Redesigning a nanobody against a Leptospira MORN repeat protein

The target was a MORN repeat protein from Leptospira, or possibly one domain of it: MAYENGDRFDGEFFEDIKHGSGIYHYSNGDVFEGEYQFGYKEGPGVYRYANGDQYIGSYSKGKRQGLGKYIYFDGLILDGYWENNHLQGNAKIVNAKGSLVLEGTWKDSRWIGIAPTSSSTNTVEIPNP

The starting binder was this nanobody, numbered sequentially like the target: QVQLQESGGGLVQAGGSLRLSCAASGSISSIRSMGWYRQAPGKEREFVAGIGPPDIAFYADSVKGRFTISRDNDTVYLQMNSLKPEDTAVYYCAASTRSLIFLESDVRYWGQGTQVTVSS

Every structure here was computed rather than measured, and every verdict on binding is a prediction from a modelled interface.

The first design combined P53→I and D55→Q in the binder's CDR2, and against the starting baseline it was predicted to be a far poorer binder. P53 had rested against target Y70 and made a backbone hydrogen bond to Y72, while D55 only grazed target S109. The variant could not be placed reliably on the target. Losing proline's rigidity may have unsettled the loop, but we cannot separate the two substitutions.

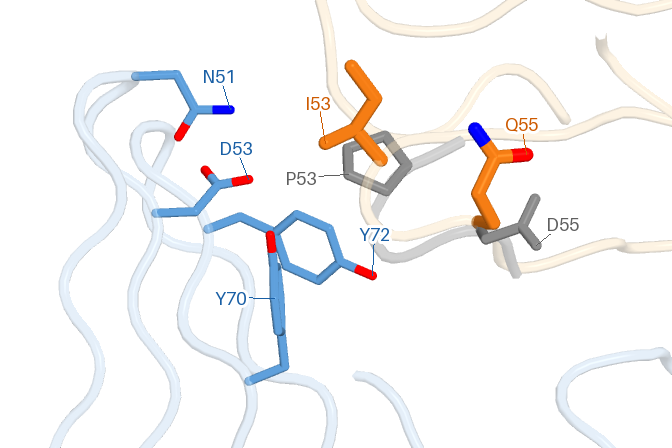
P53→I and D55→Q, laid onto the earlier design's pose near target N51, D53, Y70 and Y72, with old side chains in gray, new ones in orange and target residues in blue. These views use one predicted model apiece and draw its polar contacts as dashes; some don't hold up in repeat predictions, and the text doesn't count them.

With A57→T in CDR2, the binder plausibly bound better in the model. Alanine had made backbone hydrogen bonds with target W106, S109 and W111 and leaned on R110. Threonine kept the bonds to W106 and S109, and its hydroxyl reached the backbone of W111. A small polar side chain seems to suit this exposed stretch of target backbone. We carried T57 forward.

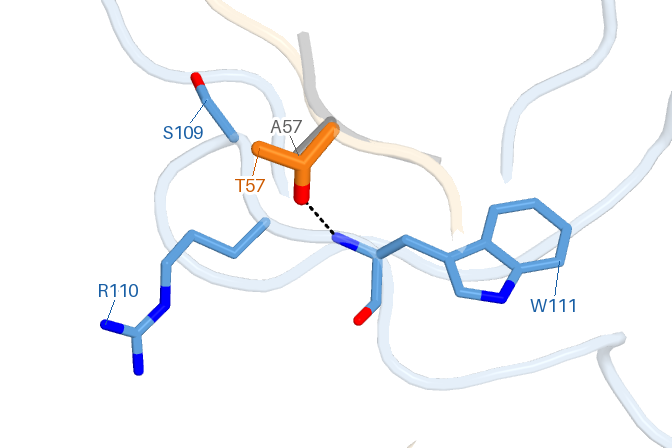
A57→T beside target S109, R110 and W111.

Predicted affinity for the L100→W variant, in CDR3, went down. Tryptophan met the same target residues as leucine, L76 and I93. Binder F102 picked up target P127, but CDR2 lost packing against target Y70, S109 and W106. The bulkier ring probably nudged the neighbouring loop out of place, and leucine stayed.

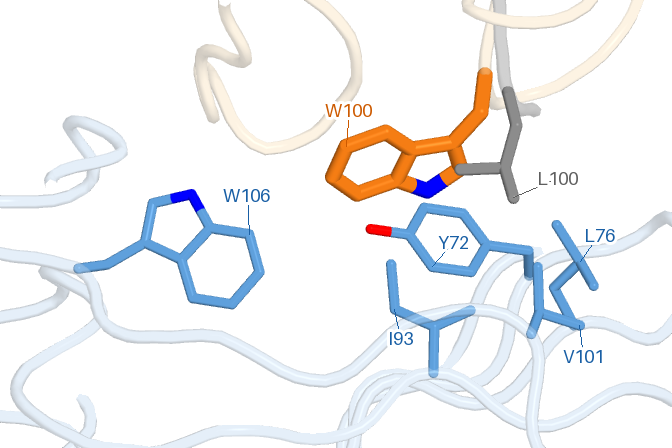
L100→W among target Y72, L76, I93, V101 and W106.

Against the baseline, P54→A in CDR2 together with F102→S in CDR3 was predicted to leave a much weaker binder. P54 had nestled against target Y70, L78 and W82, and binder F102 against target L102. No dependable bound arrangement emerged. Both substitutions removed nonpolar surface, though this design could not tell us which mattered.

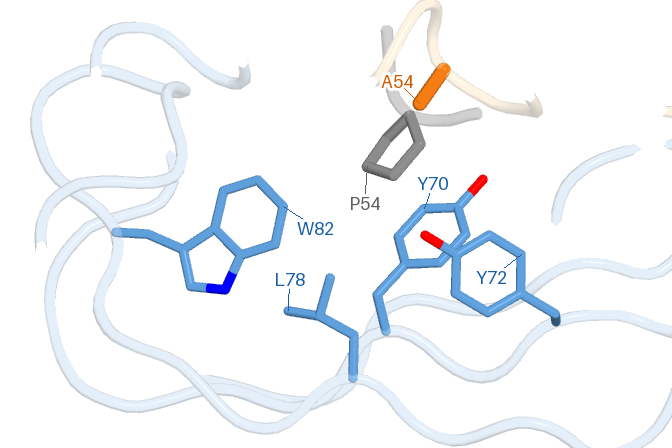
P54→A near target Y70, Y72, L78 and W82.

With I56→V in CDR2, the modelled binding was worse. Isoleucine had touched target L87 and S109, whereas valine touched L87 and W106. Valine is one carbon shorter and may have filled this largely hydrophobic spot less well, although the contacts alone do not settle that. We kept isoleucine.

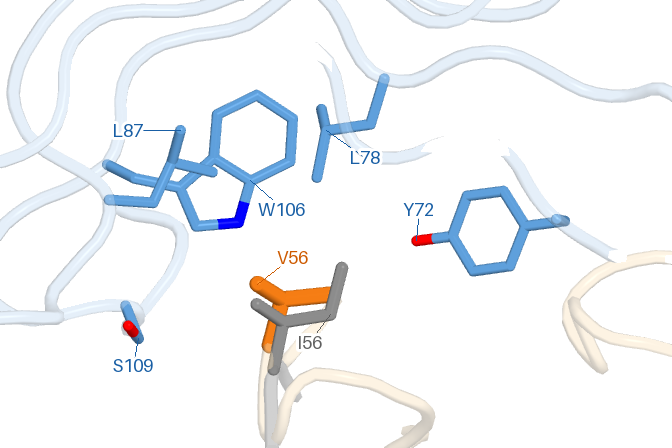
I56→V among target Y72, L78, L87, W106 and S109.

Predicted affinity for the S99→I variant, in CDR3, fell sharply. Serine had sat against target Y72 and hydrogen-bonded to D74 through both backbone and side chain. With isoleucine, the model found no convincing way to seat the binder. A branched hydrocarbon cannot donate a hydrogen bond to aspartate, and it probably crowded the site too.

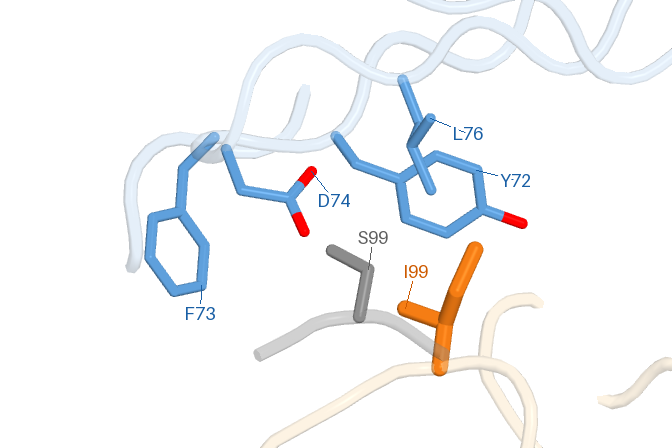
S99→I near target Y72, F73, D74 and L76.

Against the baseline, G52→F and F58→I, both in CDR2, were predicted to make a far better binder. Glycine had made no lasting contact, and the new F52 reached target I93. The old F58 had covered target I93, L102 and W106, while I58 lay against L102 and W111. The binder shifted on the target and lost the salt bridge from its R32 to target D53. Moving the aromatic ring may have improved the hydrophobic fit, but the credit belongs to the pair. Both joined T57 in the baseline.

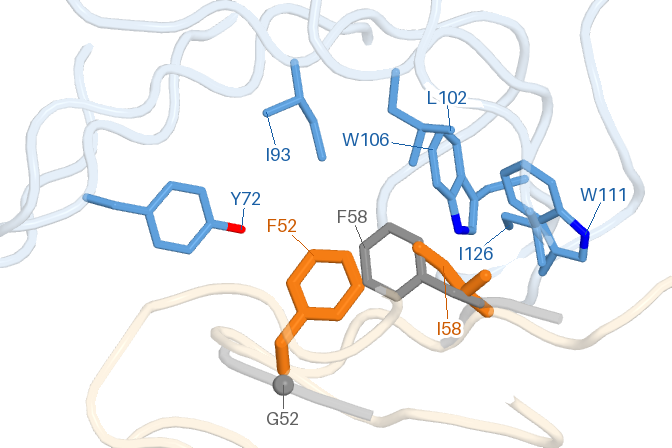
G52→F and F58→I among target Y72, I93, L102, W106, W111 and I126.

With F102→K in CDR3, the binder was expected to bind about as well as before. Lysine lay against target L102, just as phenylalanine had. Its long hydrocarbon stem could presumably stand in for the ring, so an aromatic residue did not seem essential here. The baseline kept F102.

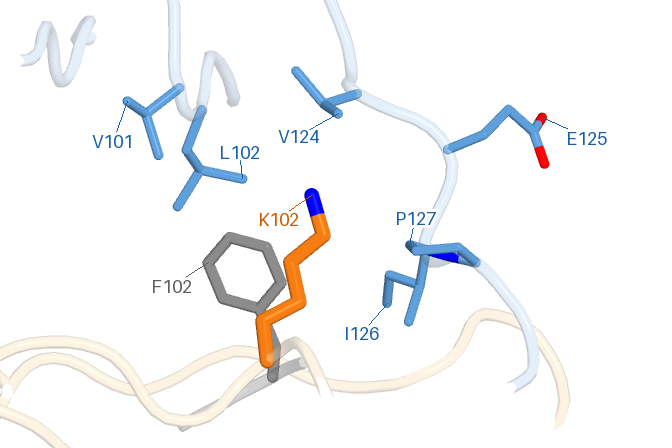
F102→K near target V101, L102, V124, I126 and P127.

Predicted affinity for the S99→G variant went down. Glycine lost serine's hydrogen bonds to target D74 and only brushed that residue and Y72. Binder R98 gained a salt bridge to D74, which apparently did not compensate. Taken with the isoleucine result, this suggested that the position needs a small hydrogen-bonding side chain, and serine stayed.

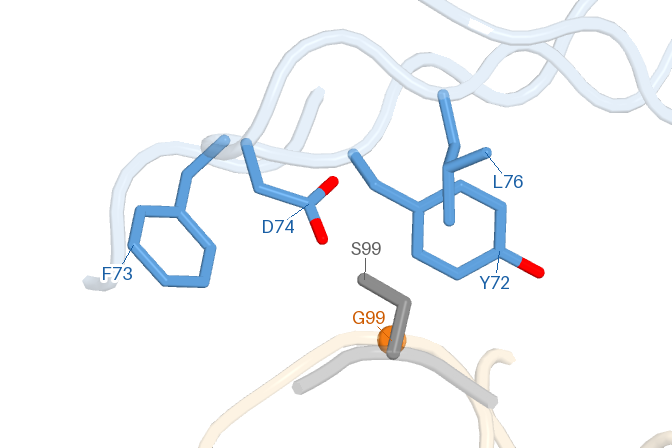
S99→G near target Y72, F73, D74 and L76.

Against the baseline, P54→Y with I58→V was predicted to give a far poorer binder. In CDR2, P54 had fitted against target Y70 and W82, and I58 against L102 and W111. The variant's position on the target was too uncertain to read new contacts. Tyrosine may have been too large, or valine too short, or both.

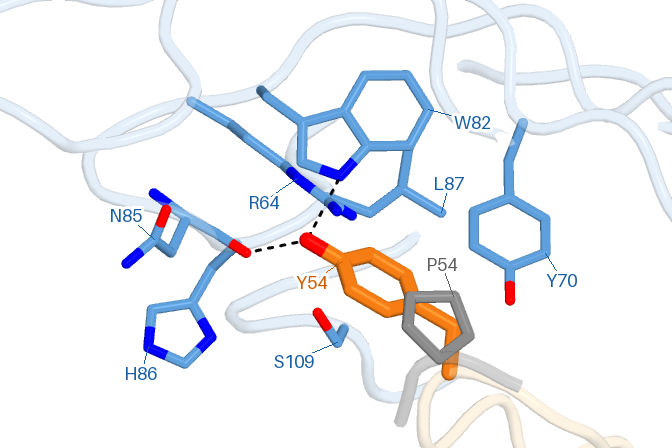
P54→Y near target R64, Y70, W82, L87 and S109.

With F52→T and T57→A in CDR2, the binder bound far worse in the model. T52 lost phenylalanine's contact with target I93 and scarcely reached Y72. A57 kept the backbone bonds and leaned on target R110, but had no hydroxyl for W111. The binder shifted and regained the salt bridge from R32 to target D53, while P53 lost packing on target Y70 and Y72, and I58 on W111. Alanine had already been less favored at 57, and losing the ring at 52 probably added to the cost. Neither substitution was kept.

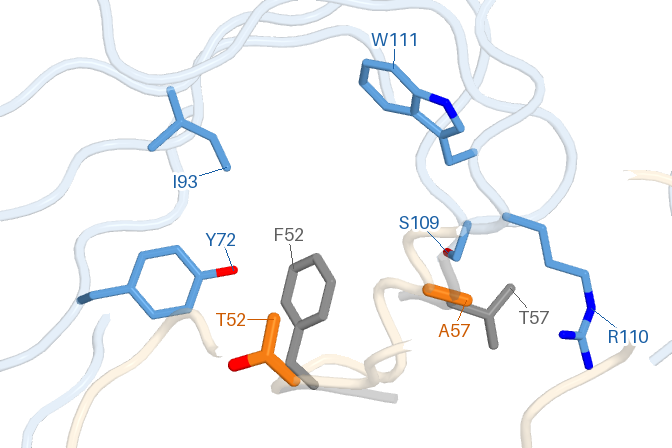
F52→T and T57→A near target Y72, I93, S109, R110 and W111.

Predicted affinity for the Y59→T variant, in CDR2, went up. Tyrosine had lain against target W111 and made a backbone hydrogen bond to it. Threonine gave up the packing but kept the bond, and the binder's framework residue I69 gained a backbone hydrogen bond to target R110. The smaller side chain may have let the two proteins settle closer. T59 entered the baseline.

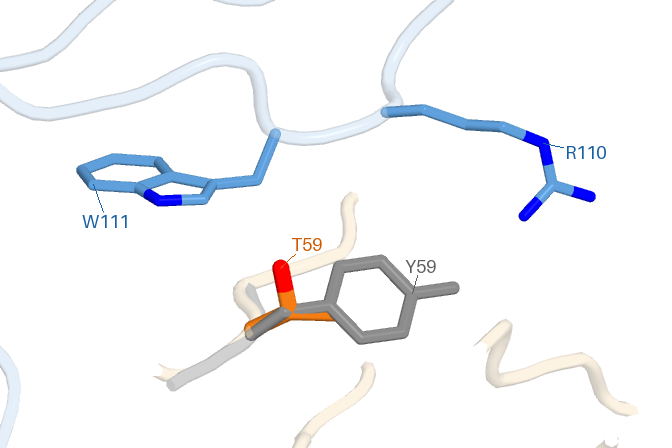
Y59→T beside target R110 and W111.

Against the baseline, P54→R was predicted to leave a much poorer binder. Proline had packed against target Y70 and W82, whereas arginine touched Y49 and Y70. Binder F52 also lost target Y72 and I93, and P53 lost its backbone bond to Y72. Here position 54 changed alone, so we could infer that proline's compact, rigid ring helps seat the loop. That fitted the earlier paired designs containing alanine and tyrosine, and proline stayed.

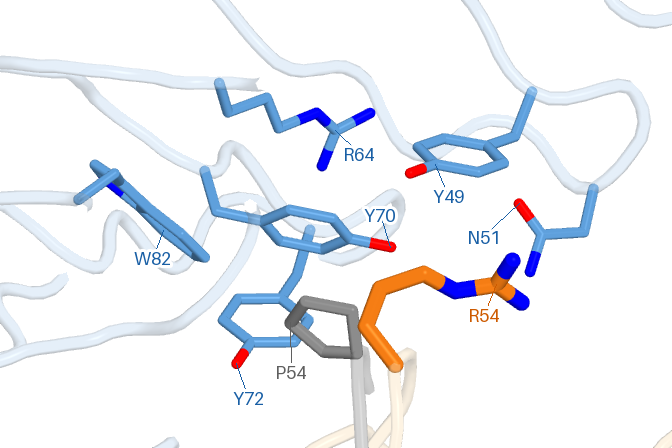
P54→R among target Y49, N51, R64, Y70, Y72 and W82.

With R32→W in CDR1, the binder plausibly bound worse in the model. In this baseline, arginine formed a salt bridge with target D53, hydrogen-bonded to the backbone of N51, and lay against N51 and F73. Tryptophan preserved only the packing, and binder I58 lost touch with target I126. The lost polar contacts were the likely cost, and we kept arginine.

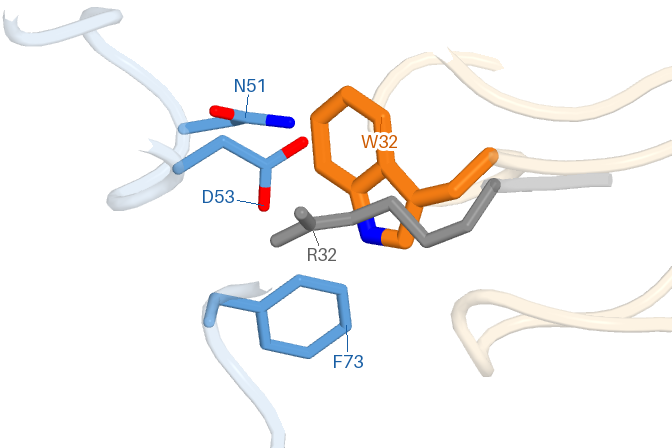
R32→W beside target N51, D53 and F73.

Predicted affinity for the L103→N variant, in CDR3, stayed about the same. Leucine had touched target V124, and asparagine touched P129 instead. This loop at the end of the target chain seemed to accept either kind of side chain, and the baseline kept leucine.

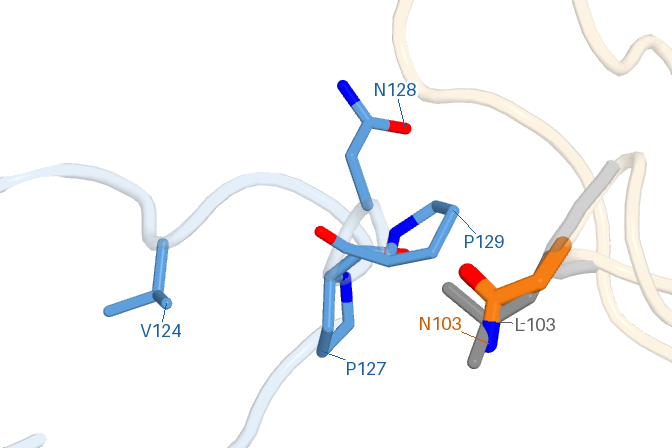
L103→N near target V124, P127, N128 and P129.

The best design overall carried G52→F, A57→T, F58→I and Y59→T, all in CDR2. Its interface was modelled with confidence, and it was predicted to bind far better than the starting nanobody.

Its sequence was: QVQLQESGGGLVQAGGSLRLSCAASGSISSIRSMGWYRQAPGKEREFVAGIFPPDITITADSVKGRFTISRDNDTVYLQMNSLKPEDTAVYYCAASTRSLIFLESDVRYWGQGTQVTVSS

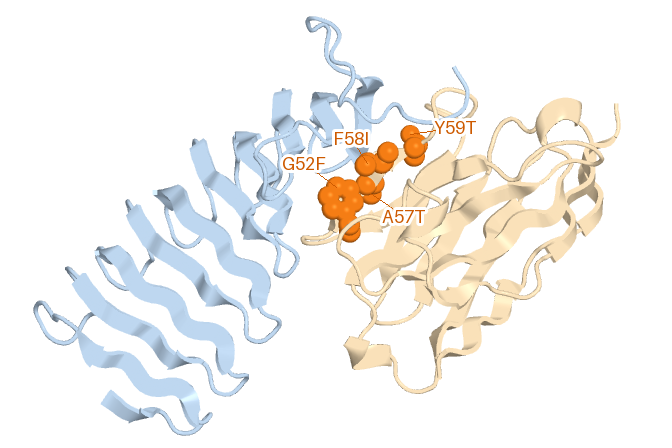
The final complex, with the target in pale blue, the binder in pale orange and the side chains that differ from the start as orange spheres.

So what does this target want from a binder? The predictions favor a CDR2 that fits its aromatic and hydrophobic surface closely. That means prolines at binder positions 53 and 54 against target Y70, Y72 and W82, with the clearer evidence at 54, and isoleucine at 56 against L87 and W106. It also means phenylalanine at 52, on target Y72 and I93, paired with isoleucine at 58, on L102, W111 and I126. Threonines at 57 and 59 suit the hydrogen bonding along the target's W106 to W111 stretch.

Outside CDR2, the predictions favor arginine at 32 for target D53, serine at 99 for D74, and leucine at 100 for L76 and I93. Positions 102 and 103 look more forgiving, having tolerated lysine and asparagine respectively. The changes to avoid are replacing proline at 54, shortening 56, adding bulk at 100, and removing the polar groups at 32, 57 or 99.